# Design review: a minibinder for a Papilio odorant-binding protein

How can a helical binder cover exposed hydrocarbon when charged groups lie all around it? The site on general odorant-binding protein 83a-like, from Papilio, posed that problem, mixing leucines and isoleucines with acidic and basic side chains across helices and loops. The starting binder had 87 residues in two helices. All complexes here were modelled, and every binding outcome is a prediction drawn from those models.

Target sequence: MQISAILICLLVIQGSQVHATFKRGILECVEESKVSPQLVLQVTSGNWDVREDYRLKVWALCLLLKAKMMSKDGVFHLDVALTGVPENERRTVDKAIDDCLYKTIHKPEETAWHFLRCYHKNHPKYSFL

Starting binder: NRELLRFFEEQFRRIFERMGSVIDIAEESEEKYERYEQAYKDQGDPEAAQKQARAIDEMRERARQRLAQLLLQLLQLLLLFFLVFFQ

The two are predicted to dock like this:
């Protein structure tokens, strides 16, 4: 019996990496956006009622871009976002995302920040962060 | 033995569940993307509608690629299963 061949095959079959990409992106996107690290610390600690800051919106777009959940043009990739969600949560998360997406034209960073803030202020059972 | 057979059974089940999820997510997403595209057309913004239509095509391509990856994993799992039990 070749247990090592089975283990190699299992390395090819891996779980979702959307959550890990988000966490790694938090600091990378602070550098790219030039946002205050203190502002990001408040947001990641659960305070989504911080002052409006353009760089914080750029930070939000950077996170979604790295996770491939949004294009540079601000088009949300619903299929990518739902792929990492457990099946029994998928419809709830789908609705929460849809409720937090603009249905009119906005700048990509505005769409990204609105989505991220709106989704997480609703205290979803499934969190991207 | 029985434990090894149960392991393969679980891996096959997981692959088929993932394939079903890819199909379901793609169908639900396509319906919403089409609704968003129509909303942009109704607002008189053909450039935004075109970007949304391209997003539909890109989503379909991602779904095809994911299904192809899962089919490859299924083939690899089948070959490994036969090597273990029919050597």
């Amino acid at each position: 019996m070749q247990i090592s061949a089975i283990l190699i095959c299992l390395l090819v079959i891996q779980g979702s990496q959307v959550h890990a990409t988000f966490k790694r992106g938090i600091l990378e996107c602070v550098e790219e956006s030039k946002v205050s690290p203190q502002l990001v610390l408040q947001v990641t600690s659960g305070n989504w009622d911080v002052r409006e800051d353009y760089r914080l919106k750029v930070w939000a777009l950077c996170l979604l871009l790295k996770a491939k959940m949004m294009s540079k043009d601000g088009v949300f990739h619903l299929d990518v976002a739902l792929t990492g969600v457990p099946e029994n949560e998928r419809r709830t998360v789908d609705k929460a995302i849809d409720d937090c997406l603009y249905k009119t034209i906005h700048k990509p960073e505005e769409t990204a920040w609105h989505f991220l803030r709106c989704y997480h202020k609703n205290h979803p059972k499934y969190s991207f962060l | 033995n029985r434990e090894l057979l149960r392991f393969f059974e679980e891996q096959f089940r997981r692959i088929f569940e993932r394939m079903g999820s890819v199909i379901d997510i793609a169908e639900e997403s396509e319906e919403k993307y089409e609704r968003y595209e129509q909303a942009y057309k109704d607002q008189g913004d053909p450039e935004a509608a075109q970007k949304q239509a391209r997003a539909i095509d890109e989503m379909r391509e991602r779904a095809r690629q994911r299904l192809a990856q899962l089919l490859l994993q299924l083939l690899q799992l089948l070959l490994l299963f036969f090597l273990v039990f029919f050597q």

Each round applied several replacements to the binder and compared the variant with the template, the best design up to that point.

## Round 1

The replacements were p.Phe7Ser + p.Ile25Lys + p.Tyr33Phe + p.Leu80Gln. Binder Ile25 lay against target Asp79, Leu82 and Arg90. Binder Tyr33 rested on target Leu78 and hydrogen-bonded to Asp79 and the backbone of Phe76 and Leu78. The other two had no stable contacts.

In this binder, the set sharply reduced predicted binding and was dropped. No reliable complex emerged. Phenylalanine lacks tyrosine's hydrogen-bonding hydroxyl, and lysine would bring positive charge near target Arg90, so either may have contributed.

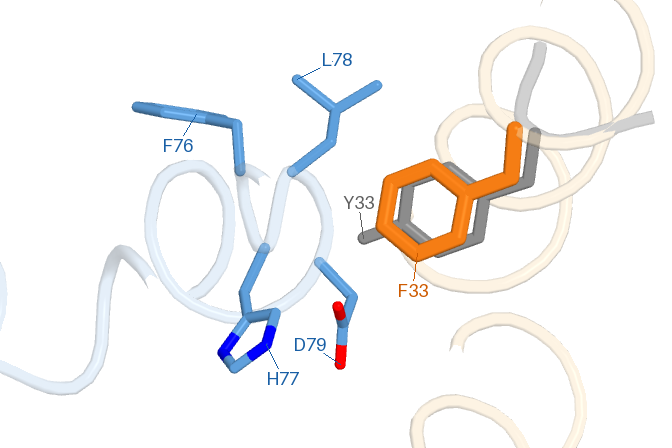
The p.Tyr33Phe variant is overlaid on the earlier pose beside target Phe76, His77, Leu78 and Asp79, with the old side chain gray, the new one orange and target residues blue. The close-ups each come from a single predicted structure, whose polar contacts are dashed; the description keeps to bonds found in a majority of the models.

## Round 2

Next came p.Leu4Ile + p.Ile25Tyr + p.Glu28Ser + p.Lys51Tyr. Binder Leu4 had no regular partner, Ile25 met target Asp79, Leu82 and Arg90, Glu28 sat near the like-charged target Asp94, and Lys51 touched target Asp73.

Carrying these, the binder formed a predicted interaction that roughly matched the template's, and the template stayed. The pose shifted. Binder Tyr25 still covered target Asp79 and Leu82, Ser28 grazed Leu78 and Asp94, and Tyr51 bonded to the backbone of Asp73 and His106. Binder Tyr33 lost target Leu78 and Asp79, so gains and losses probably cancelled.

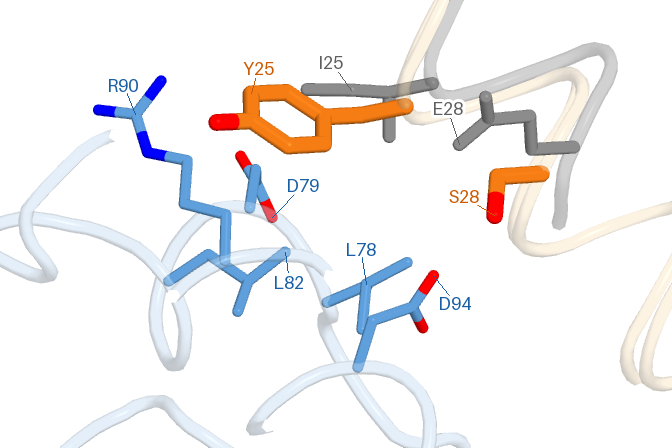
The old binder is overlaid on the new pose to show p.Ile25Tyr + p.Glu28Ser near target Leu78, Asp79, Leu82, Arg90 and Asp94.

## Round 3

This round paired p.Tyr33Trp + p.Gln73Glu. Binder Tyr33 engaged target Phe76, Leu78 and Asp79, while binder Gln73 had no lasting contact.

The variant looked like a much worse binder than the template in the prediction and was discarded. Its placement was uncertain. Tryptophan is bulkier and holds its hydrogen-bond donor elsewhere, which may have suited the target backbone poorly.

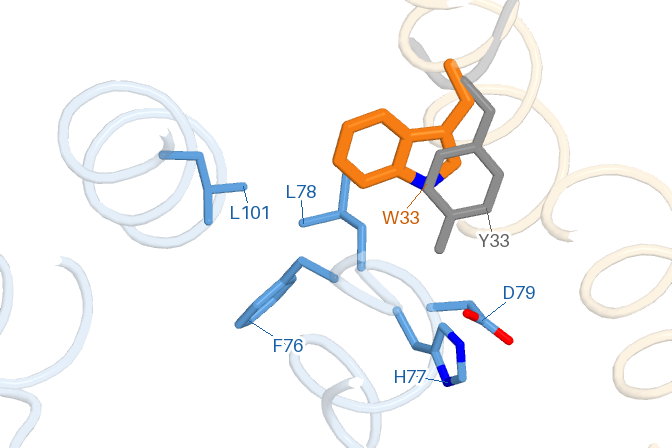
Replacement p.Tyr33Trp is shown with target Phe76, His77, Leu78, Asp79 and Leu101.

## Round 4

In p.Ile25Glu + p.Arg62Tyr, both positions bordered target Asp79. Binder Ile25 leaned on it, and binder Arg62 formed a salt bridge with it while touching target His77 and Val80.

The pair greatly reduced modelled binding and was not kept. No dependable pose was found. Adding an acid beside target Asp79 while removing its positive partner was plausibly unfavorable.

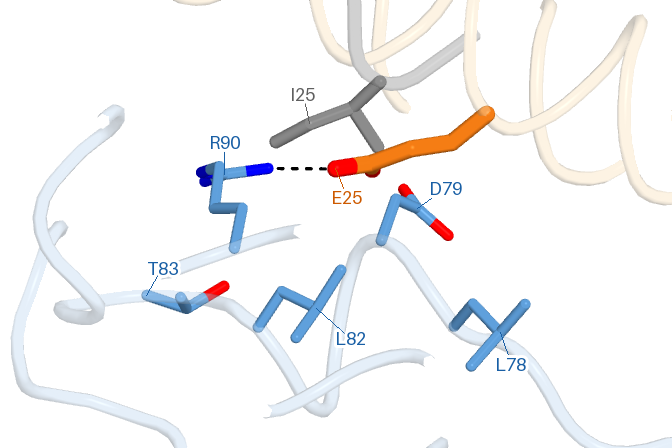
Replacement p.Ile25Glu is shown with target Leu78, Asp79, Leu82, Thr83 and Arg90.

## Round 5

The set was p.Ile25Trp + p.Tyr40Ile + p.Leu80Phe. Binder Ile25 sat by target Asp79, Leu82 and Arg90, Tyr40 covered target Thr104 and Ile105, and Leu80 lacked a consistent partner.

With these, the computed interaction was far weaker than that of the template, which stood. The binder found no convincing position. Tyrosine had been accommodated at 25, so an aromatic ring alone was an unlikely cause. Tryptophan's extra bulk or the loss of the ring at 40 may have mattered.

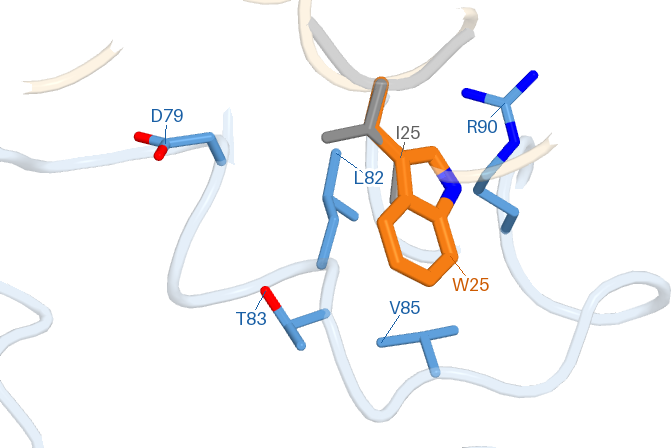
Replacement p.Ile25Trp is shown with target Asp79, Leu82, Thr83, Val85 and Arg90.

## Round 6

The replacements were p.Ser29Thr + p.Lys32Arg + p.Tyr40Phe. Binder Ser29 only brushed target Leu78 and Asp79, Lys32 lay on target Leu78 and paired with Asp94, and Tyr40 covered target Thr104 and Ile105.

The variant looked like a better binder in the prediction and became the template. Binder Thr29 settled against target Leu78 and Asp79, and Phe40 added contact with target Lys103. Binder Arg32 formed salt bridges with both target Asp94 and Asp98 and bonded to the Asp94 backbone. Arginine's broad guanidinium and threonine's added methyl probably suited these surfaces, though no replacement could be credited alone.

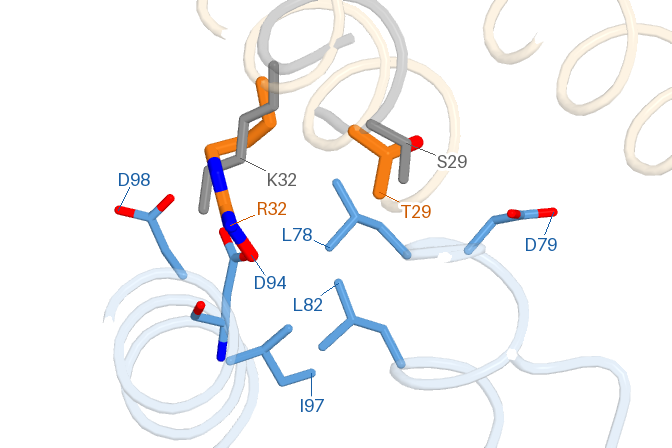
Replacements p.Lys32Arg + p.Ser29Thr are shown with target Leu78, Asp79, Leu82, Asp94, Ile97 and Asp98.

## Round 7

This round tried p.Tyr33Gln + p.Arg54Pro + p.Glu58Asp. Binder Tyr33 rested on target Leu78 and bonded to the Phe76 and Leu78 backbone. Binder Arg54 and Glu58 skimmed target Asp73 and His77, respectively.

In this binder, the set reduced predicted binding and was set aside. Binder Gln33 kept the bond to target Phe76 but lost Leu78, while Pro54 and Asp58 made no stable contacts. Glutamine apparently supplied a donor without the ring's coverage, and proline may have strained the second helix.

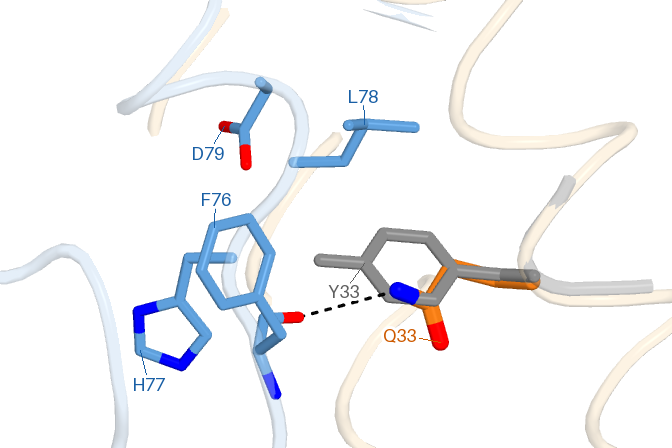
Replacement p.Tyr33Gln is shown with target Phe76, His77, Leu78 and Asp79.

## Round 8

Next was p.Phe7Asn + p.Phe8Leu + p.Arg35Leu + p.Tyr36Phe. Binder Phe7 touched target Leu7 and Leu11, Phe8 grazed target Leu7, and Arg35 had no regular partner. Binder Tyr36 hydrogen-bonded to target Asp98 and lay against Leu101 and Lys103.

Carrying these, the binder formed a far weaker predicted interaction, and the template stayed. The complex could not be modelled reliably. Losing the hydroxyl that served target Asp98 was one possible cause, and losing the hydrophobic contact at binder position 7 was another.

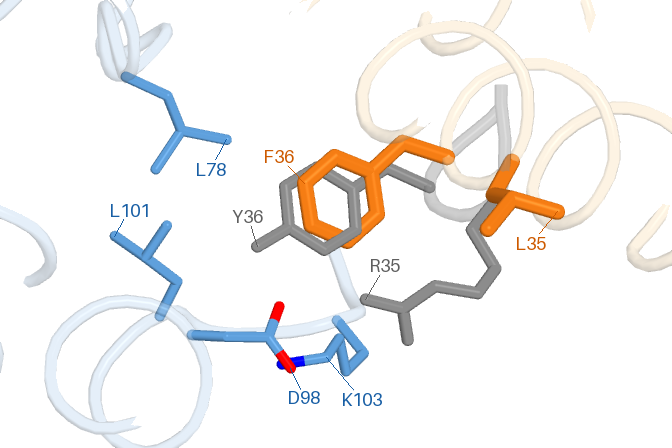
Replacements p.Tyr36Phe + p.Arg35Leu are shown with target Leu78, Asp98, Leu101 and Lys103.

## Round 9

The pair was p.Ala39Gly + p.Val84Thr. Binder Ala39 had no lasting contact, and binder Val84 touched target Ile3.

The variant looked like a much better binder in the prediction and became the template. Neither new residue held a steady contact with the target, so the contacts did not explain the gain.

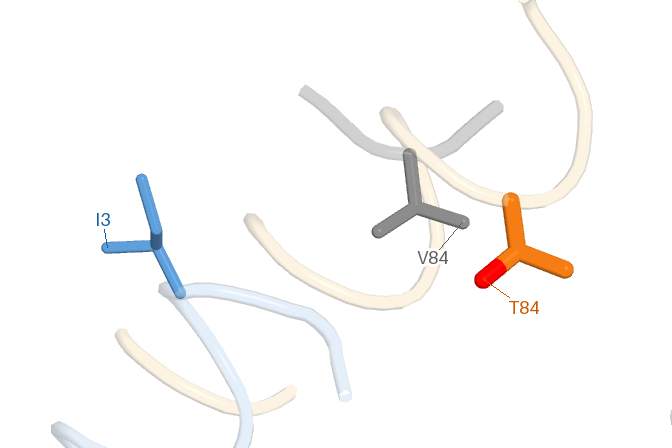
Replacement p.Val84Thr is shown with target Ile3.

## Round 10

This round combined p.Gln43Tyr + p.Ala48Met + p.Met59His + p.Gln69Val. Binder Gln43 bonded to the target Lys103 backbone, Ala48 sat against target Ile105, and Met59 against target Asp79. Binder Gln69 had no consistent partner.

Together they sharply reduced computed binding and were dropped. No trustworthy pose resulted. Larger side chains at 43 and 48 may have crowded the target loop carrying Lys103 and Ile105.

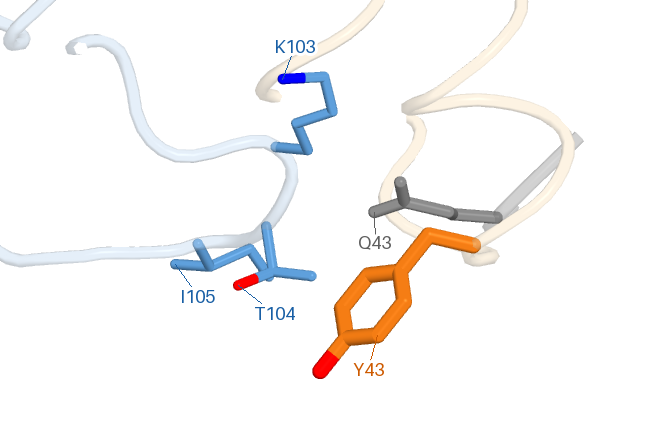
Replacement p.Gln43Tyr is shown with target Lys103, Thr104 and Ile105.

## Round 11

The set was p.Arg18Gln + p.Glu28Ile + p.Gln43Arg + p.Leu72Val. Binder Glu28 brushed target Arg90, and Gln43 bonded to the target Lys103 backbone. The other two made no stable contacts.

With these, the predicted interaction was stronger, and the variant became the template. Binder Ile28 nestled among target Leu82, Arg90, Arg91 and Asp94, while Arg43 kept the backbone bond and also lay along Lys103. Binder Asp24 and Glu31 gained salt bridges to target Arg90 and Arg91, respectively, and Thr29 bonded to the target Asp79 backbone. Isoleucine probably covered the hydrocarbon stems of the target arginines, leaving their charged tips to the neighboring acids.

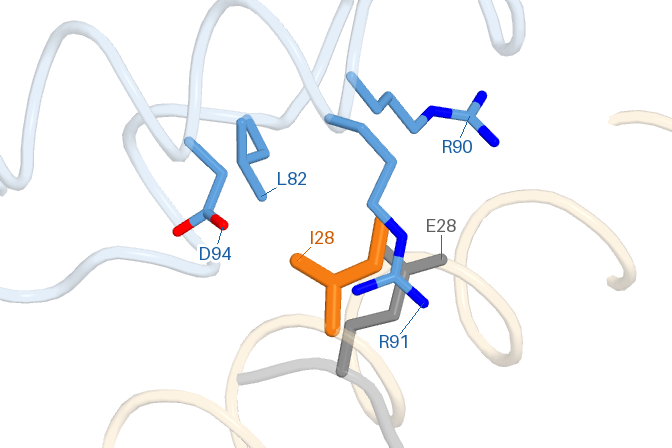
Replacement p.Glu28Ile is shown with target Leu82, Arg90, Arg91 and Asp94.

## Round 12

Next came p.Arg32Met + p.Asp45Leu + p.Arg62Glu. Binder Arg32 lay on target Leu78 and bridged Asp94 and Asp98, Asp45 grazed target Ile105, and Arg62 paired with target Asp79.

The variant looked like a far worse binder in the prediction and was discarded. Its pose was unresolved. Methionine cannot form salt bridges, and glutamate would face target Asp79 with like charge, so the acidic surface was probably left poorly matched.

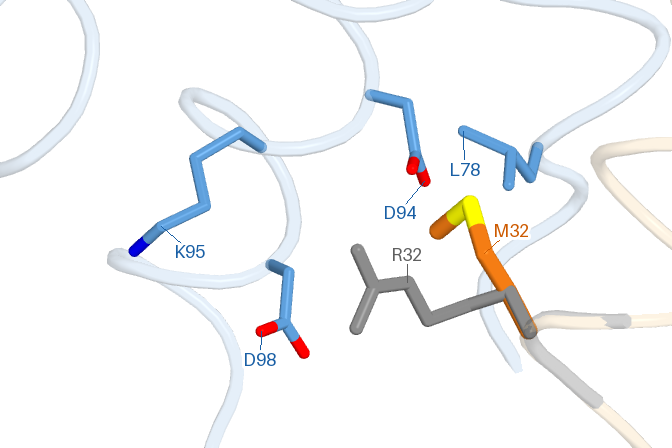
The p.Arg32Met variant is overlaid on the earlier pose beside target Leu78, Asp94, Lys95 and Asp98.

## Round 13

The replacements were p.Asp24Arg + p.Ile25Gln + p.Leu77Val. Binder Asp24 paired with target Arg90 but sat near the like-charged Glu87. Binder Ile25 met target Asp79, Leu82 and Arg90, and Leu77 had no regular partner.

In this binder, the set greatly reduced predicted binding and was not kept. Binder Arg24 paired with target Glu87, and Gln25 bonded to the Asp79 backbone while still touching Leu82. Both lost target Arg90, and binder Ile28 lost target Leu82, Arg90 and Arg91. The new polar bonds apparently could not repay that loss.

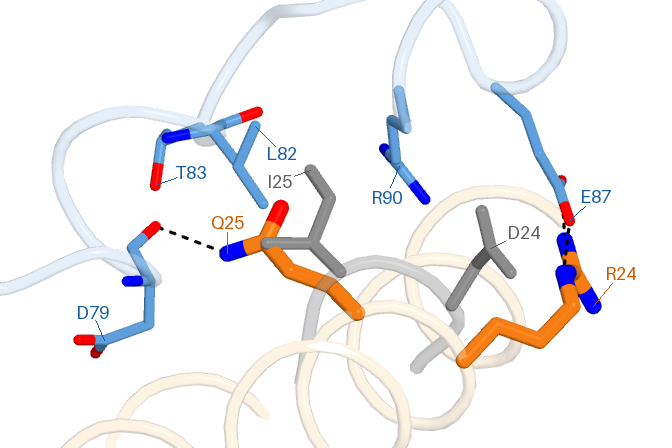
Replacements p.Ile25Gln + p.Asp24Arg are shown with target Asp79, Leu82, Thr83, Glu87 and Arg90.

## Round 14

This round tried p.Ile28Thr + p.Gln73Phe + p.Gln76Lys. Binder Ile28 sat among target Leu82, Arg90, Arg91 and Asp94, Gln73 now touched target Leu11, and Gln76 had no lasting contact.

Carrying these, the binder formed a much weaker modelled interaction, and the template stood. Binder Thr28 only skimmed target Asp94, Phe73 moved to target Cys9 and Ile13, and Glu31 lost its bridge to target Arg91. Threonine is branched like isoleucine but was probably too small and polar to fill the same space.

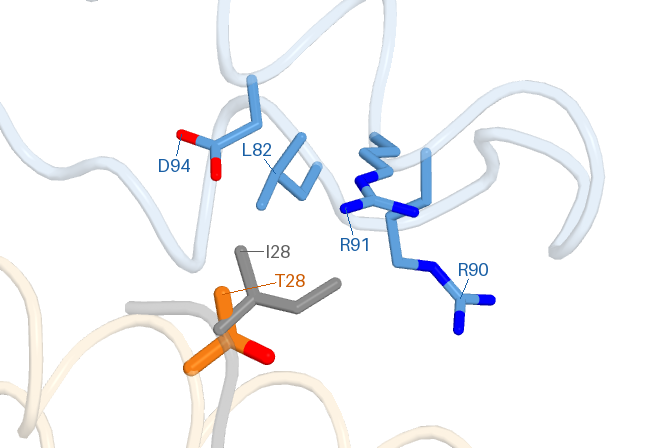
Replacement p.Ile28Thr is shown with target Leu82, Arg90, Arg91 and Asp94.

## Round 15

The pair was p.Arg32Glu + p.Arg43Met. Binder Arg32 bridged target Asp94 and Asp98, and binder Arg43 bonded to the target Lys103 backbone.

The variant looked like a much worse binder in the prediction and was dropped. No credible complex formed. Glutamate would likely be repelled by the target aspartates, and methionine offers no side-chain donor for the backbone.

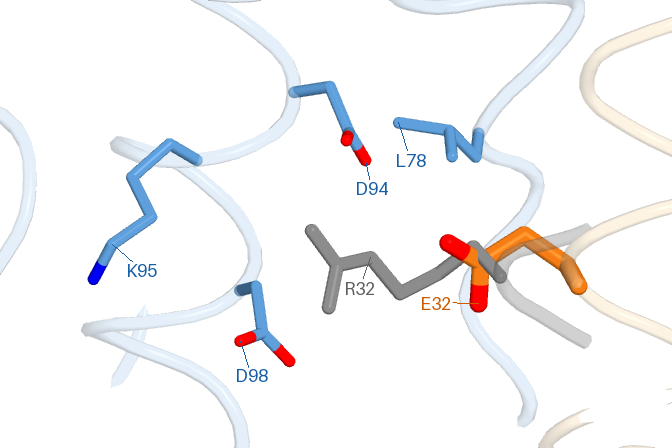
The p.Arg32Glu variant is overlaid on the earlier pose beside target Leu78, Asp94, Lys95 and Asp98.

## Round 16

The set was p.Ile28Leu + p.Phe40Tyr + p.Ala48Met + p.Arg62Lys. Binder Ile28 met target Leu82, Arg90, Arg91 and Asp94, and Phe40 covered target Lys103 through Ile105. Binder Ala48 touched target Ile105, and Arg62 paired with target Asp79.

These replacements sharply reduced computed binding and were not retained. Binder Lys62 kept the salt bridge, but Leu28 held only the target arginines, Tyr40 merely grazed target Ile105, and Met48 left it to brush target Asp73 and Val75. Tyrosine at 40 had covered that loop in the starting design, so methionine's bulk may have displaced it here.

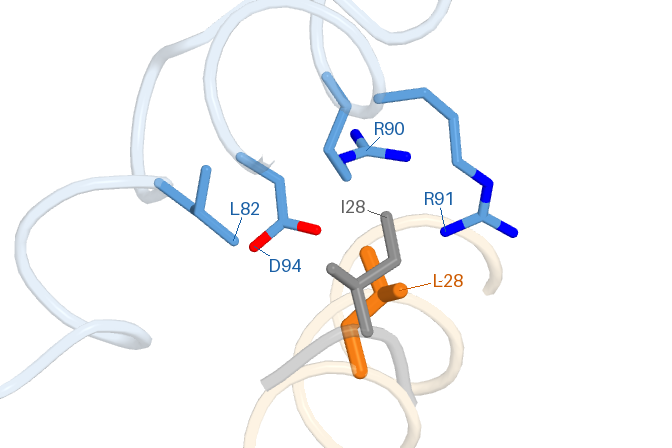
Replacement p.Ile28Leu is shown with target Leu82, Arg90, Arg91 and Asp94.

## The resulting design

The best design came from round 11 and carried the replacements of rounds 6, 9 and 11. It was predicted to bind far better than the start, with a confidently modelled interface.

Final binder: NRELLRFFEEQFRRIFEQMGSVIDIAEITEERYERYEQGFKDRGDPEAAQKQARAIDEMRERARQRLAQLLVQLLQLLLLFFLTFFQ

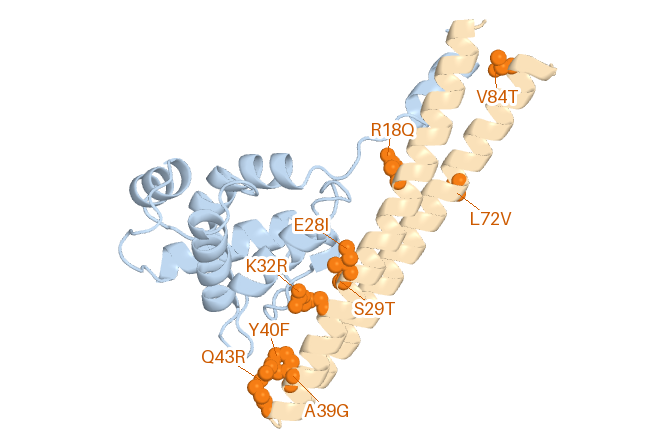
The whole final complex is shown with the target pale blue, the binder pale orange and side chains that differ from the start as orange spheres.

## What this target wants

The predictions favored an interface carried mainly by the binder's first helix, although no replacement was tested alone. They favored isoleucine at binder 25 and 28 against target Leu82 and the arginine stems, flanked by Asp24 and Glu31 for target Arg90 and Arg91. The target's acids were best met by binder Arg32, facing Asp94 and Asp98, and Arg62, facing Asp79.

Binder Thr29 and Tyr33 combined coverage of target Leu78 with backbone hydrogen bonds, while Tyr36 offered a hydroxyl to target Asp98. The target loop from Lys103 to Ile105 appeared to suit a ring at binder 40, a flexible donor such as arginine at 43 and a small residue at 48. Binder Gly39 and Thr84 accompanied a large predicted gain that remained unexplained.

The predictions disfavored variants that removed or reversed the positive charge at binder 32 or 62, put charged residues, glutamine or tryptophan at 25, or placed methionine at 48. Variants with threonine or leucine at 28, or with Tyr33 or Tyr36 replaced, also fared worse, so similar-looking side chains were no safe substitutes in these models.